Designing a Minibinder Against a GAF Domain: A Walk Through the Variants

We begin with two sequences. The target is a GAF domain-containing protein from Hyphomicrobiales, possibly a single domain of a longer protein.

Target sequence: MSPTRPTETDAAGTPVALAADAERLGTLNGYRILDTEPEAAFDELVRQASRACAAPVALVTLVDRARQWFKARHGLDRTETVLDQSVCAHALGGRDLLVIPDLSRDPRTAANPLVTGGSHLRFYAGAPLVAPNGHVLGTLCVVDDVPRPDGLSPEQAESLRALAGEVMRQIERRRAAPSGGSGEASGGPPGTD

The binder is a minibinder of 63 residues.

Starting binder sequence: SEYKELYEKILESTYKEVKDKYDKEELRKIFDNIAKQFGGDEGATIFALFQIGELLIIMPPRN

Folding the sequences together gives this model.
Amino acid sequence: MSPTRPTETDAAGTPVALAADAERLGTLNGYRILDTEPEAAFDELVRQASRACAAPVALVTLVDRARQWFKARHGLDRTETVLDQSVCAHALGGRDLLVIPDLSRDPRTAANPLVTGGSHLRFYAGAPLVAPNGHVLGTLCVVDDVPRPDGLSPEQAESLRALAGEVMRQIERRRAAPSGGSGEASGGPPGTD
Amino acid sequence: SEYKELYEKILESTYKEVKDKYDKEELRKIFDNIAKQFGGDEGATIFALFQIGELLIIMPPRN
Repeated sequence: MSPTRPTETDAAGTPVALAADAERLGTLNGYRILDTEPEAAFDELVRQASRACAAPVALVTLVDRARQWFKARHGLDRTETVLDQSVCAHALGGRDLLVIPDLSRDPRTAANPLVTGGSHLRFYAGAPLVAPNGHVLGTLCVVDDVPRPDGLSPEQAESLRALAGEVMRQIERRRAAPSGGSGEASGGPPGTD
Repeated sequence: SEYKELYEKILESTYKEVKDKYDKEELRKIFDNIAKQFGGDEGATIFALFQIGELLIIMPPRN
């Protein structure tokens, strides 16, 4: 036990990868957004993403040390999932829009009743939430049970990227709020539209 | 390789949460299908497997 620490036995985590994730987590925690109450600004952004991409599900997801937590959700009731820490340290490598046109495109998996009966996930598109210091904190994503062989249209892709930028601006604005963020239960500035 | 290690960790982590719905080889087929869609871009593949694994855990089927 004592000579074997998790960092020494964790084949997925190099010292560089774990240090980079610690910096990302420090950035995320500095926003003080995890485990906060739903907020209209974020809820509107997931509704806009759902409309812009014509998708029934949209989420603002944030990747914590050992979980993915949902700041906003449309079409889904869950608020988080639990993840292995070593998975989380490597999970956010991409800076581009991620589009999966059809999860069941392989004929072998498309014919499998457990795939078709166990999940109706056919289409996914996600845009990264990139902080000013370059760390990726999570995603704005949309999900559909109808496949899209051509993915997102250029207009939809541009909209999803722009909305992910708006999510990040809201996270920044929240941190700058006068009373320290979500501690105020009512009566935030009345002029937010 | 680092890709193979991450792939297997995501597979195992996902399987632990969905083993009442999928056997591991069925889940592997889903993951391999996703990987094919990215043409060997290992970073994009790992990110996709992570996101889809999460969604398999939490999203009910649509009726």

Now the site. The target offers a greasy patch built from strand and helix residues, including Val63, Leu92, Leu98 and Ile100. Around it run more polar loops: one spans Pro101 to Arg108, another Val115 to Leu121, and a third holds Gln85 and Ser86. The starting binder lays its third helix across the greasy patch, with Phe47, Phe50, Ile52 and Leu55 facing the target. Helix 2 sends Ile34 to Leu103 and Phe38 to Leu98. Helix 1 reaches His90, Ser86 and Val87, and Arg62, in the tail, meets His120.

Every structure and every verdict here comes from a structure prediction model, not from a laboratory measurement. Each variant carries one edit on top of the running best. A variant predicted to be stronger becomes the new running best; otherwise its edit is dropped.

1. The first edit is Ile34Trp, in helix 2 of the binder. Ile34 packs against the target's Leu103. Versus the running best, the Ile34Trp variant is probably the weaker binder, so the start stands. The model finds no settled placement for Trp34 that we could read contacts from. A likely reason is size: the large indole may not fit where isoleucine does.

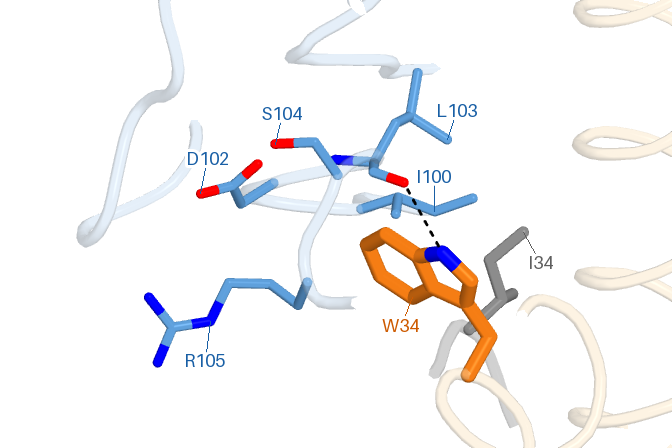
Close-up of Ile34Trp, with the old side chain in gray, the new one in orange and target residues, including Ile100, Leu103 and Arg105, in blue. Dashes in these pictures mark polar contacts in a single prediction; the description keeps to bonds found in a majority of the models.

2. Consider Phe38Leu, also in helix 2. Phe38 packs on the target's Leu98. Relative to the running best, the affinity of this binder for the target is predicted to be greatly raised, and Leu38 is carried forward. Leu38 still packs on Leu98, while nearby Ile34 now also reaches Ile100 and Gln37 reaches Asp102. Some contacts at Gln51, Leu55 and Arg62 disappear. Perhaps the smaller side chain lets helix 2 sit better, though the contacts alone don't prove it.

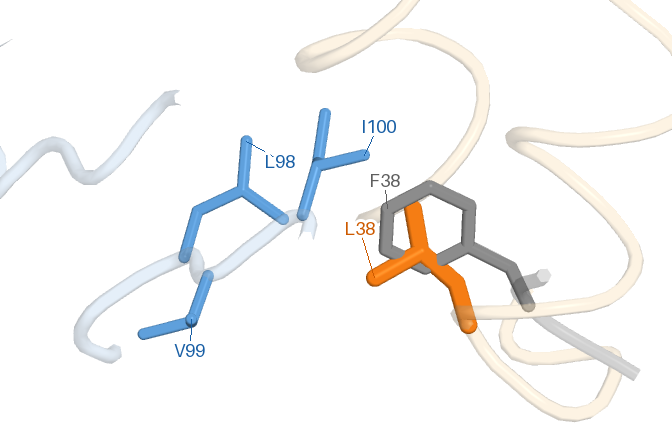
Close-up of Phe38Leu, with target residues Leu98, Val99 and Ile100.

3. Next comes Gln51Glu, in helix 3. In the running best, Gln51 hydrogen-bonds to the target's Gln68 and packs on Tyr124. Carrying Gln51Glu, the binder forms an interaction with the target that is predicted to be weaker than that of the running best, and glutamine stays. Glu51 keeps Tyr124 but loses the bond to Gln68; elsewhere, Tyr22 gains one to Ser119. The edit swaps a neutral amide for a negative charge, which probably suits this spot less well.

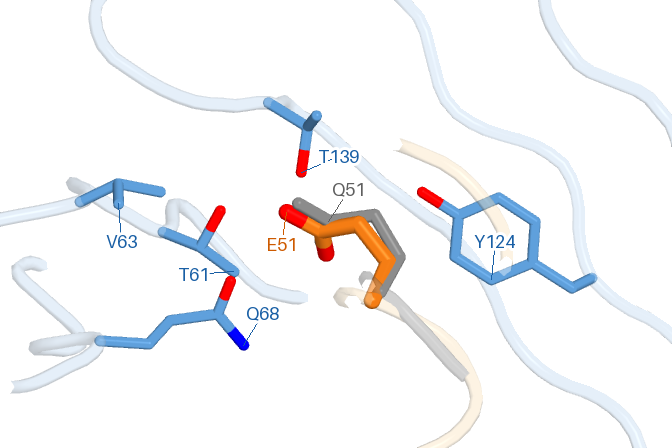
Close-up of Gln51Glu, with target residues Thr61, Val63, Gln68, Tyr124 and Thr139.

4. The edit is Leu55Ile, further along helix 3. Leu55 packs on the target's Leu121 and Tyr124. Versus the running best, the Leu55Ile variant is probably the weaker binder, and Leu55 is kept. Yet Ile55 touches more, adding Leu59 and Val143. Losses appear elsewhere: Leu6 leaves His90, Phe50 leaves Ala91 and Ile58 leaves Arg78. The two side chains match in size and polarity, so the contacts at position 55 don't explain the result.

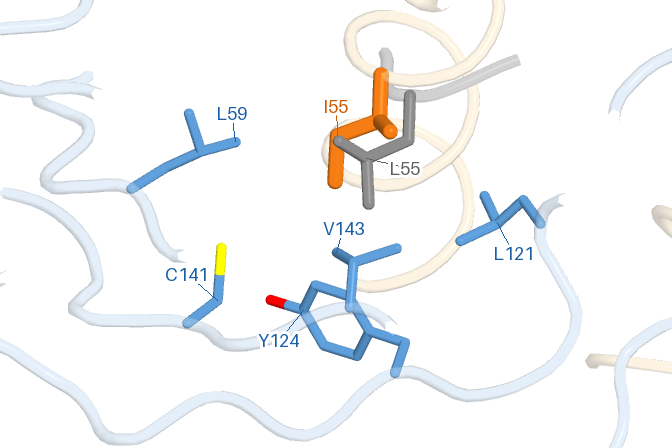
Close-up of Leu55Ile, with target residues Leu59, Leu121, Tyr124, Cys141 and Val143.

5. Consider Leu56Ala, one residue on. Leu56 packs on the target's Leu121. Relative to the running best, the affinity of this binder for the target is predicted to be greatly lowered, and the edit is dropped. Ala56 makes only marginal contact with Leu121, and Gln37 loses Asp102. The plain inference is lost greasy surface: alanine is too short to cover Leu121 as leucine does.

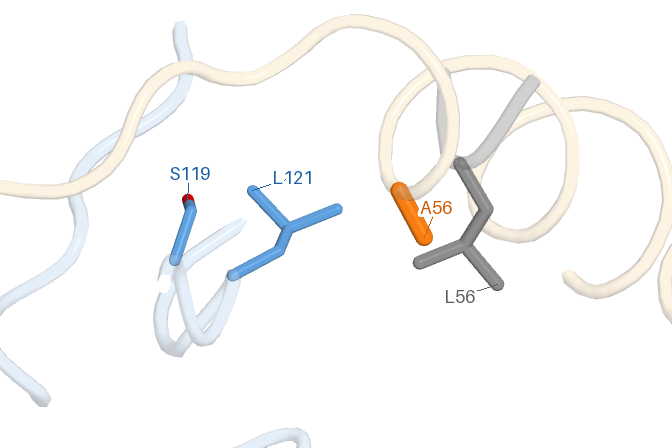
Close-up of Leu56Ala, with target residues Ser119 and Leu121.

6. Back in helix 2, the edit is Gln37Tyr. Gln37 packs on the target's Pro101 and Asp102, and its side chain hydrogen-bonds to the backbone of Asp102. Carrying Gln37Tyr, the binder forms an interaction with the target that is predicted to be stronger than that of the running best, so Tyr37 joins Leu38. Tyr37 keeps all of those contacts and adds Ile100 and Pro107. A broad aromatic ring with a polar hydroxyl probably suits this mix of greasy and polar neighbors.

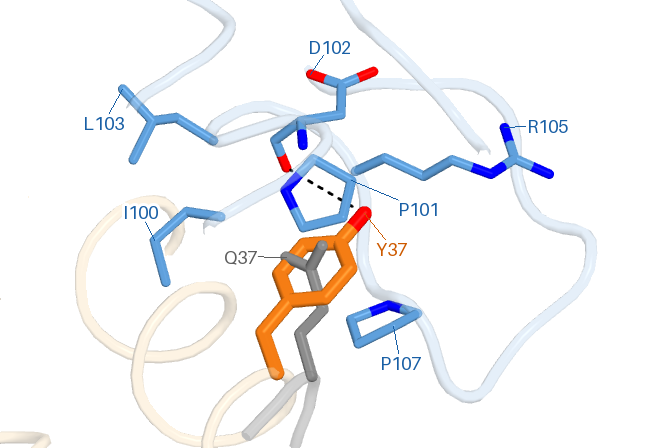
Close-up of Gln37Tyr, with target residues Ile100, Pro101, Asp102, Leu103, Arg105 and Pro107.

7. The edit is Glu2Tyr, near the start of helix 1. Glu2 hydrogen-bonds to the target's His90. Versus the running best, the Glu2Tyr variant is probably the stronger binder, by a wide margin, and Tyr2 is carried forward with Leu38 and Tyr37. Oddly, Tyr2 holds no lasting contact with the target. The gains lie elsewhere: Ser13 hydrogen-bonds to Gln85, and Asp41 forms a salt bridge with Arg95. Why an edit at position 2 should bring these is not clear from the contacts.

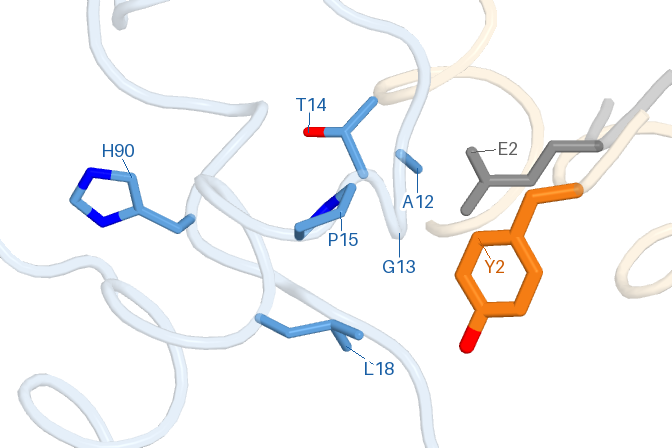
Close-up of Glu2Tyr, with nearby target residues including Ala12, Pro15, Leu18 and His90.

8. Consider Pro60His, in the tail after helix 3. The backbone of Pro60 hydrogen-bonds to the target's His120. Relative to the running best, the affinity of this binder for the target is predicted to be greatly lowered, and proline stays. His60 finds no lasting target contact, and the whole binder shifts: helix 1 returns to His90 and Ser86 and gives up Gln85 and Val82. Losing the His120 bond may contribute, but the wider shift makes the cause hard to isolate.

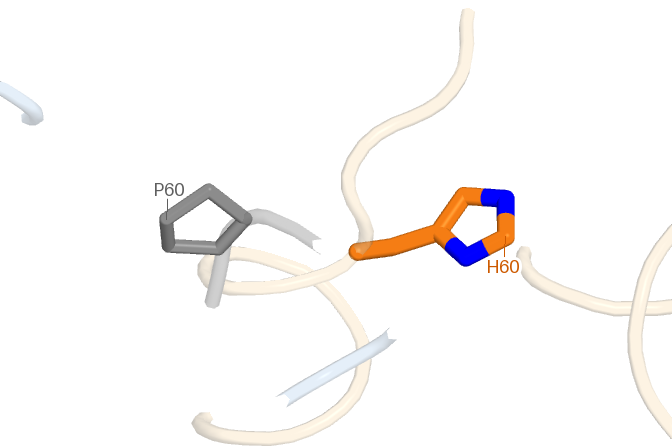
Close-up of Pro60His, with the old binder laid onto the new pose and no target residue close enough to be drawn.

9. The neighboring edit is Pro61Arg. Pro61 only grazes the target, near Gly118 and His120. Carrying Pro61Arg, the binder forms an interaction with the target that is predicted to be far weaker than that of the running best, and the edit is dropped. Arg61 merely grazes Gly117, Gly118 and Ser119. Elsewhere, Ile10 trades Gln85 for Val87 and Asn33 loses its bond to Asp106. So little changes at position 61 itself that its contacts don't account for so large a drop.

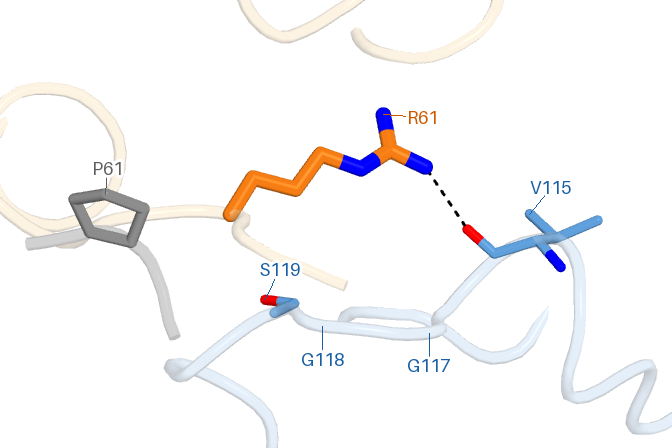
Close-up of Pro61Arg, with the old binder laid onto the new pose and target residues Val115, Gly117, Gly118 and Ser119.

10. Leu55Ile returns, now on the updated running best, where Leu55 packs on the target's Tyr124 alone. Versus the running best, the Leu55Ile variant is probably the weaker binder, this time by a wide margin. Again Ile55 touches more, reaching Leu59, Leu121, Tyr124 and Val143. But the binder shifts, and the Gln85 contacts of Ile10 and Ser13 vanish. Leucine stays, and once more the local contacts don't tell us why.

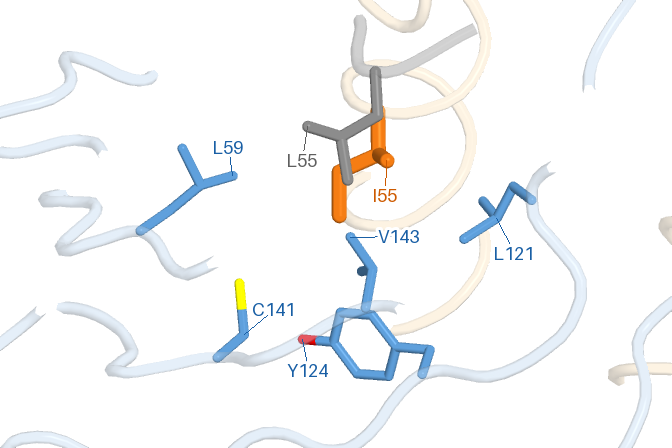
Close-up of Leu55Ile on the updated background, with target residues Leu59, Leu121, Tyr124, Cys141 and Val143.

11. Consider Glu54Ala, in helix 3. Glu54 packs on the target's Gln68, Thr81, Val82 and Leu83, and its side chain hydrogen-bonds to the backbone of Val82 and Leu83. Relative to the running best, the affinity of this binder for the target is predicted to be lowered, and Glu54 is kept. Ala54 retains only Gln68. Alanine has no polar group to replace those hydrogen bonds, which probably matters here.

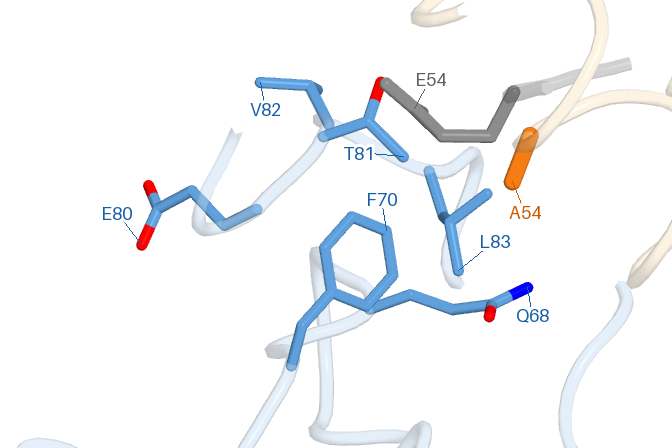
Close-up of Glu54Ala, with target residues Gln68, Phe70, Glu80, Thr81, Val82 and Leu83.

12. In the tail, the edit is Arg62Tyr. Arg62 forms a salt bridge with the target's Asp145, packs on Asp145 and His120, and makes a backbone hydrogen bond to His120. Carrying Arg62Tyr, the binder forms an interaction with the target that is predicted to be weaker than that of the running best, so arginine stays. Tyr62 packs on Ser119 and His120 and hydrogen-bonds to the backbone of Asp145. It has no positive charge to pair with that aspartate, a likely part of the cost.

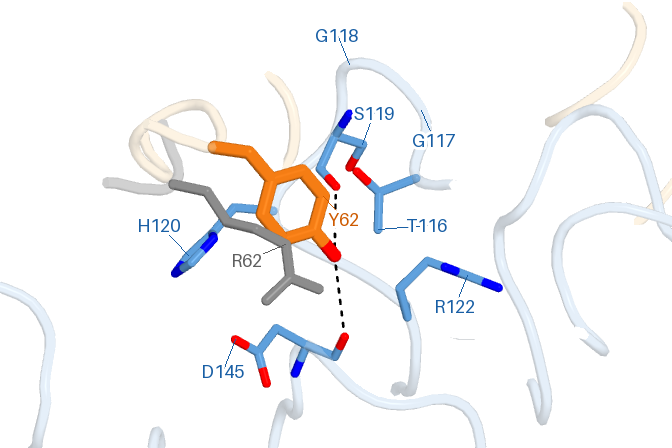
Close-up of Arg62Tyr, with target residues including Ser119, His120, Arg122 and Asp145.

13. The edit is Asn33Lys, in helix 2. The Asn33 side chain hydrogen-bonds to the backbone of the target's Leu103 and Asp106, and packs on Arg105 and Asp106. Versus the running best, the Asn33Lys variant is probably much the weaker binder, and asparagine stays. The binder shifts, and Lys33 bonds instead to the backbone of Asp102 and Ser104. A longer, positively charged side chain beside Arg105 is probably a poor match.

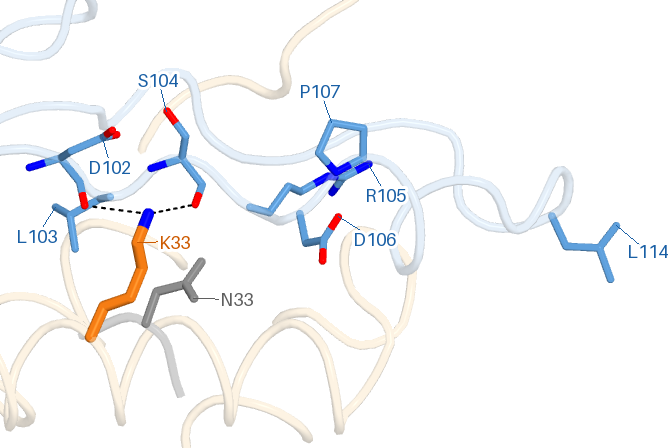
Close-up of Asn33Lys, with target residues including Asp102, Leu103, Ser104, Arg105 and Asp106.

14. Consider Phe47Tyr, in helix 3. Phe47 sits among the target's Val63, Ala89, Leu92, Leu98 and Thr139. Relative to the running best, the affinity of this binder for the target is predicted to be greatly lowered, and phenylalanine stays. Tyr47 keeps Leu92, Leu98 and Thr139 and gains Ala91, but loses Val63 and Ala89, and the binder shifts. The added hydroxyl is probably unwelcome in such greasy surroundings.

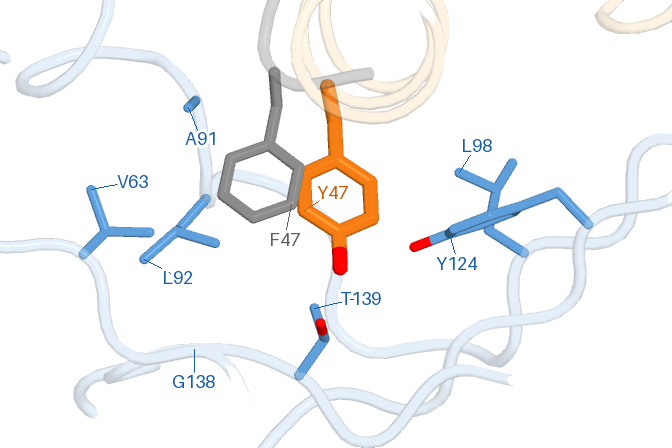
Close-up of Phe47Tyr, with target residues including Val63, Ala91, Leu92, Leu98 and Thr139.

15. The edit is Glu42Val, at the start of helix 3. Glu42 has no lasting contact with the target. Carrying Glu42Val, the binder forms an interaction with the target that is predicted to be far weaker than that of the running best, and the edit is dropped. Val42 makes no lasting contact either, yet the binder shifts, with helix 1 moving back to His90 and away from Gln85. Nothing at position 42 itself explains this.

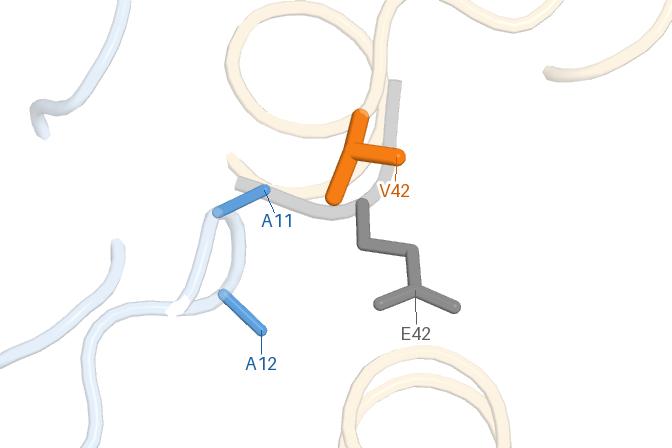
Close-up of Glu42Val, with target residues Ala11 and Ala12.

16. Also in helix 3, the edit is Ile46Leu. Ile46 packs on the target's Val87. Versus the running best, the Ile46Leu variant is probably much the weaker binder, and isoleucine stays. Leu46 leaves Val87 and only skims Pro15 and Ala91, while the Asp41 salt bridge with Arg95 and the Ser13 bond to Gln85 are lost. Size and polarity hardly change, so the side chain's shape may matter here.

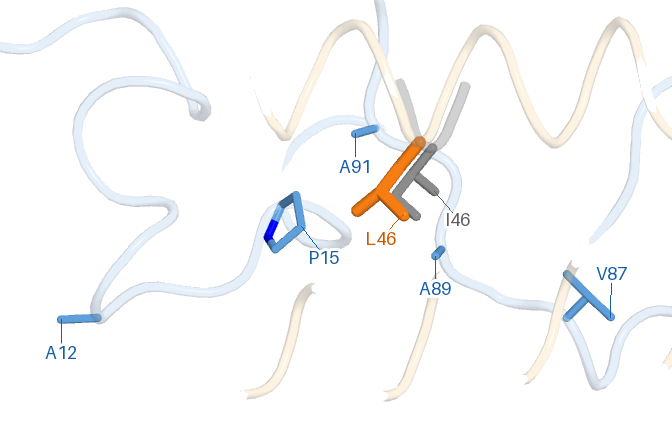
Close-up of Ile46Leu, with target residues Ala12, Pro15, Val87, Ala89 and Ala91.

17. Consider Phe47Leu, at a position we have already visited. Phe47 still packs on the target's Val63, Ala89, Leu92, Leu98 and Thr139. Relative to the running best, the affinity of this binder for the target is predicted to be greatly lowered, and phenylalanine stays. Leu47 keeps only Val63 and Leu92, and Tyr37 loses its contacts with Asp102. Leucine is smaller and lacks the aromatic ring, so it probably fills this pocket poorly.

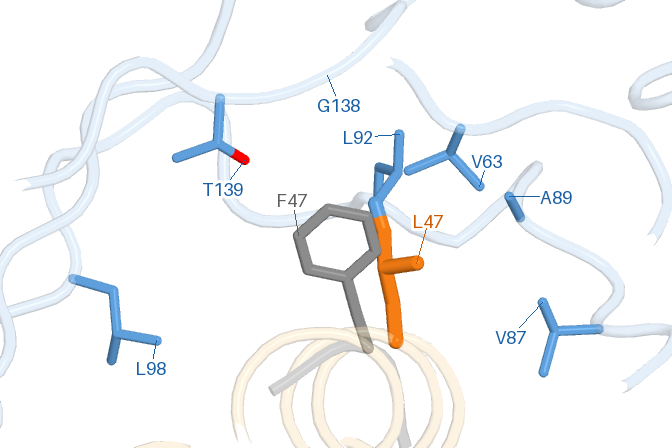
Close-up of Phe47Leu, with target residues including Val63, Ala89, Leu92, Leu98 and Thr139.

The overall best is therefore the starting binder with Glu2Tyr, Gln37Tyr and Phe38Leu, predicted to bind far more strongly than the start.

Final binder sequence: SYYKELYEKILESTYKEVKDKYDKEELRKIFDNIAKYLGGDEGATIFALFQIGELLIIMPPRN

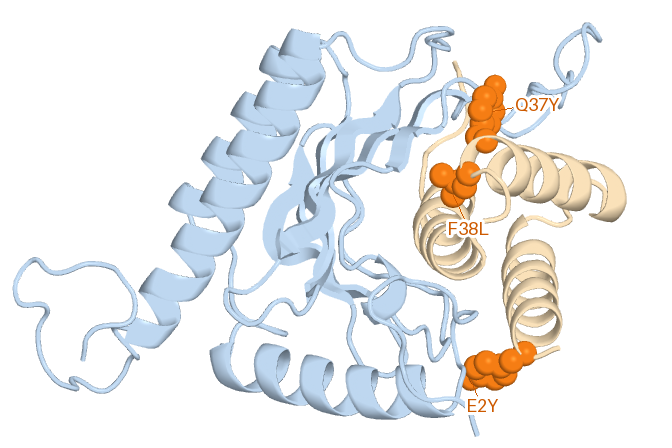
The whole final complex, with the target in pale blue, the binder in pale orange and the side chains that differ from the start as orange spheres.

So what does this target want from a binder? The predictions favor a greasy third helix with a phenylalanine at position 47: tyrosine and leucine both fare far worse there. They favor leucine at 56 to cover the target's Leu121, isoleucine at 46 against Val87, and leucine at 55, although isoleucine makes more contacts there. Along the same helix, polar side chains have their place: a neutral glutamine at 51, and a glutamate at 54 to bond with the backbone of Val82 and Leu83.

On helix 2, the predictions favor tyrosine at 37, leucine at 38 and a compact, neutral asparagine at 33, facing the loop around Asp102 to Asp106. They disfavor tryptophan at 34 and lysine at 33. In the tail, arginine at 62 pairs with Asp145, and the prolines at 60 and 61 are best left alone.

Some advice rests on outcome alone. Tyrosine at 2 and glutamate at 42 are favored without touching the target in any lasting way, so their roles remain open. The broader caution is that a longer contact list does not guarantee a better prediction, as Leu55Ile shows twice. Whether any of these designs truly binds is a question for experiment.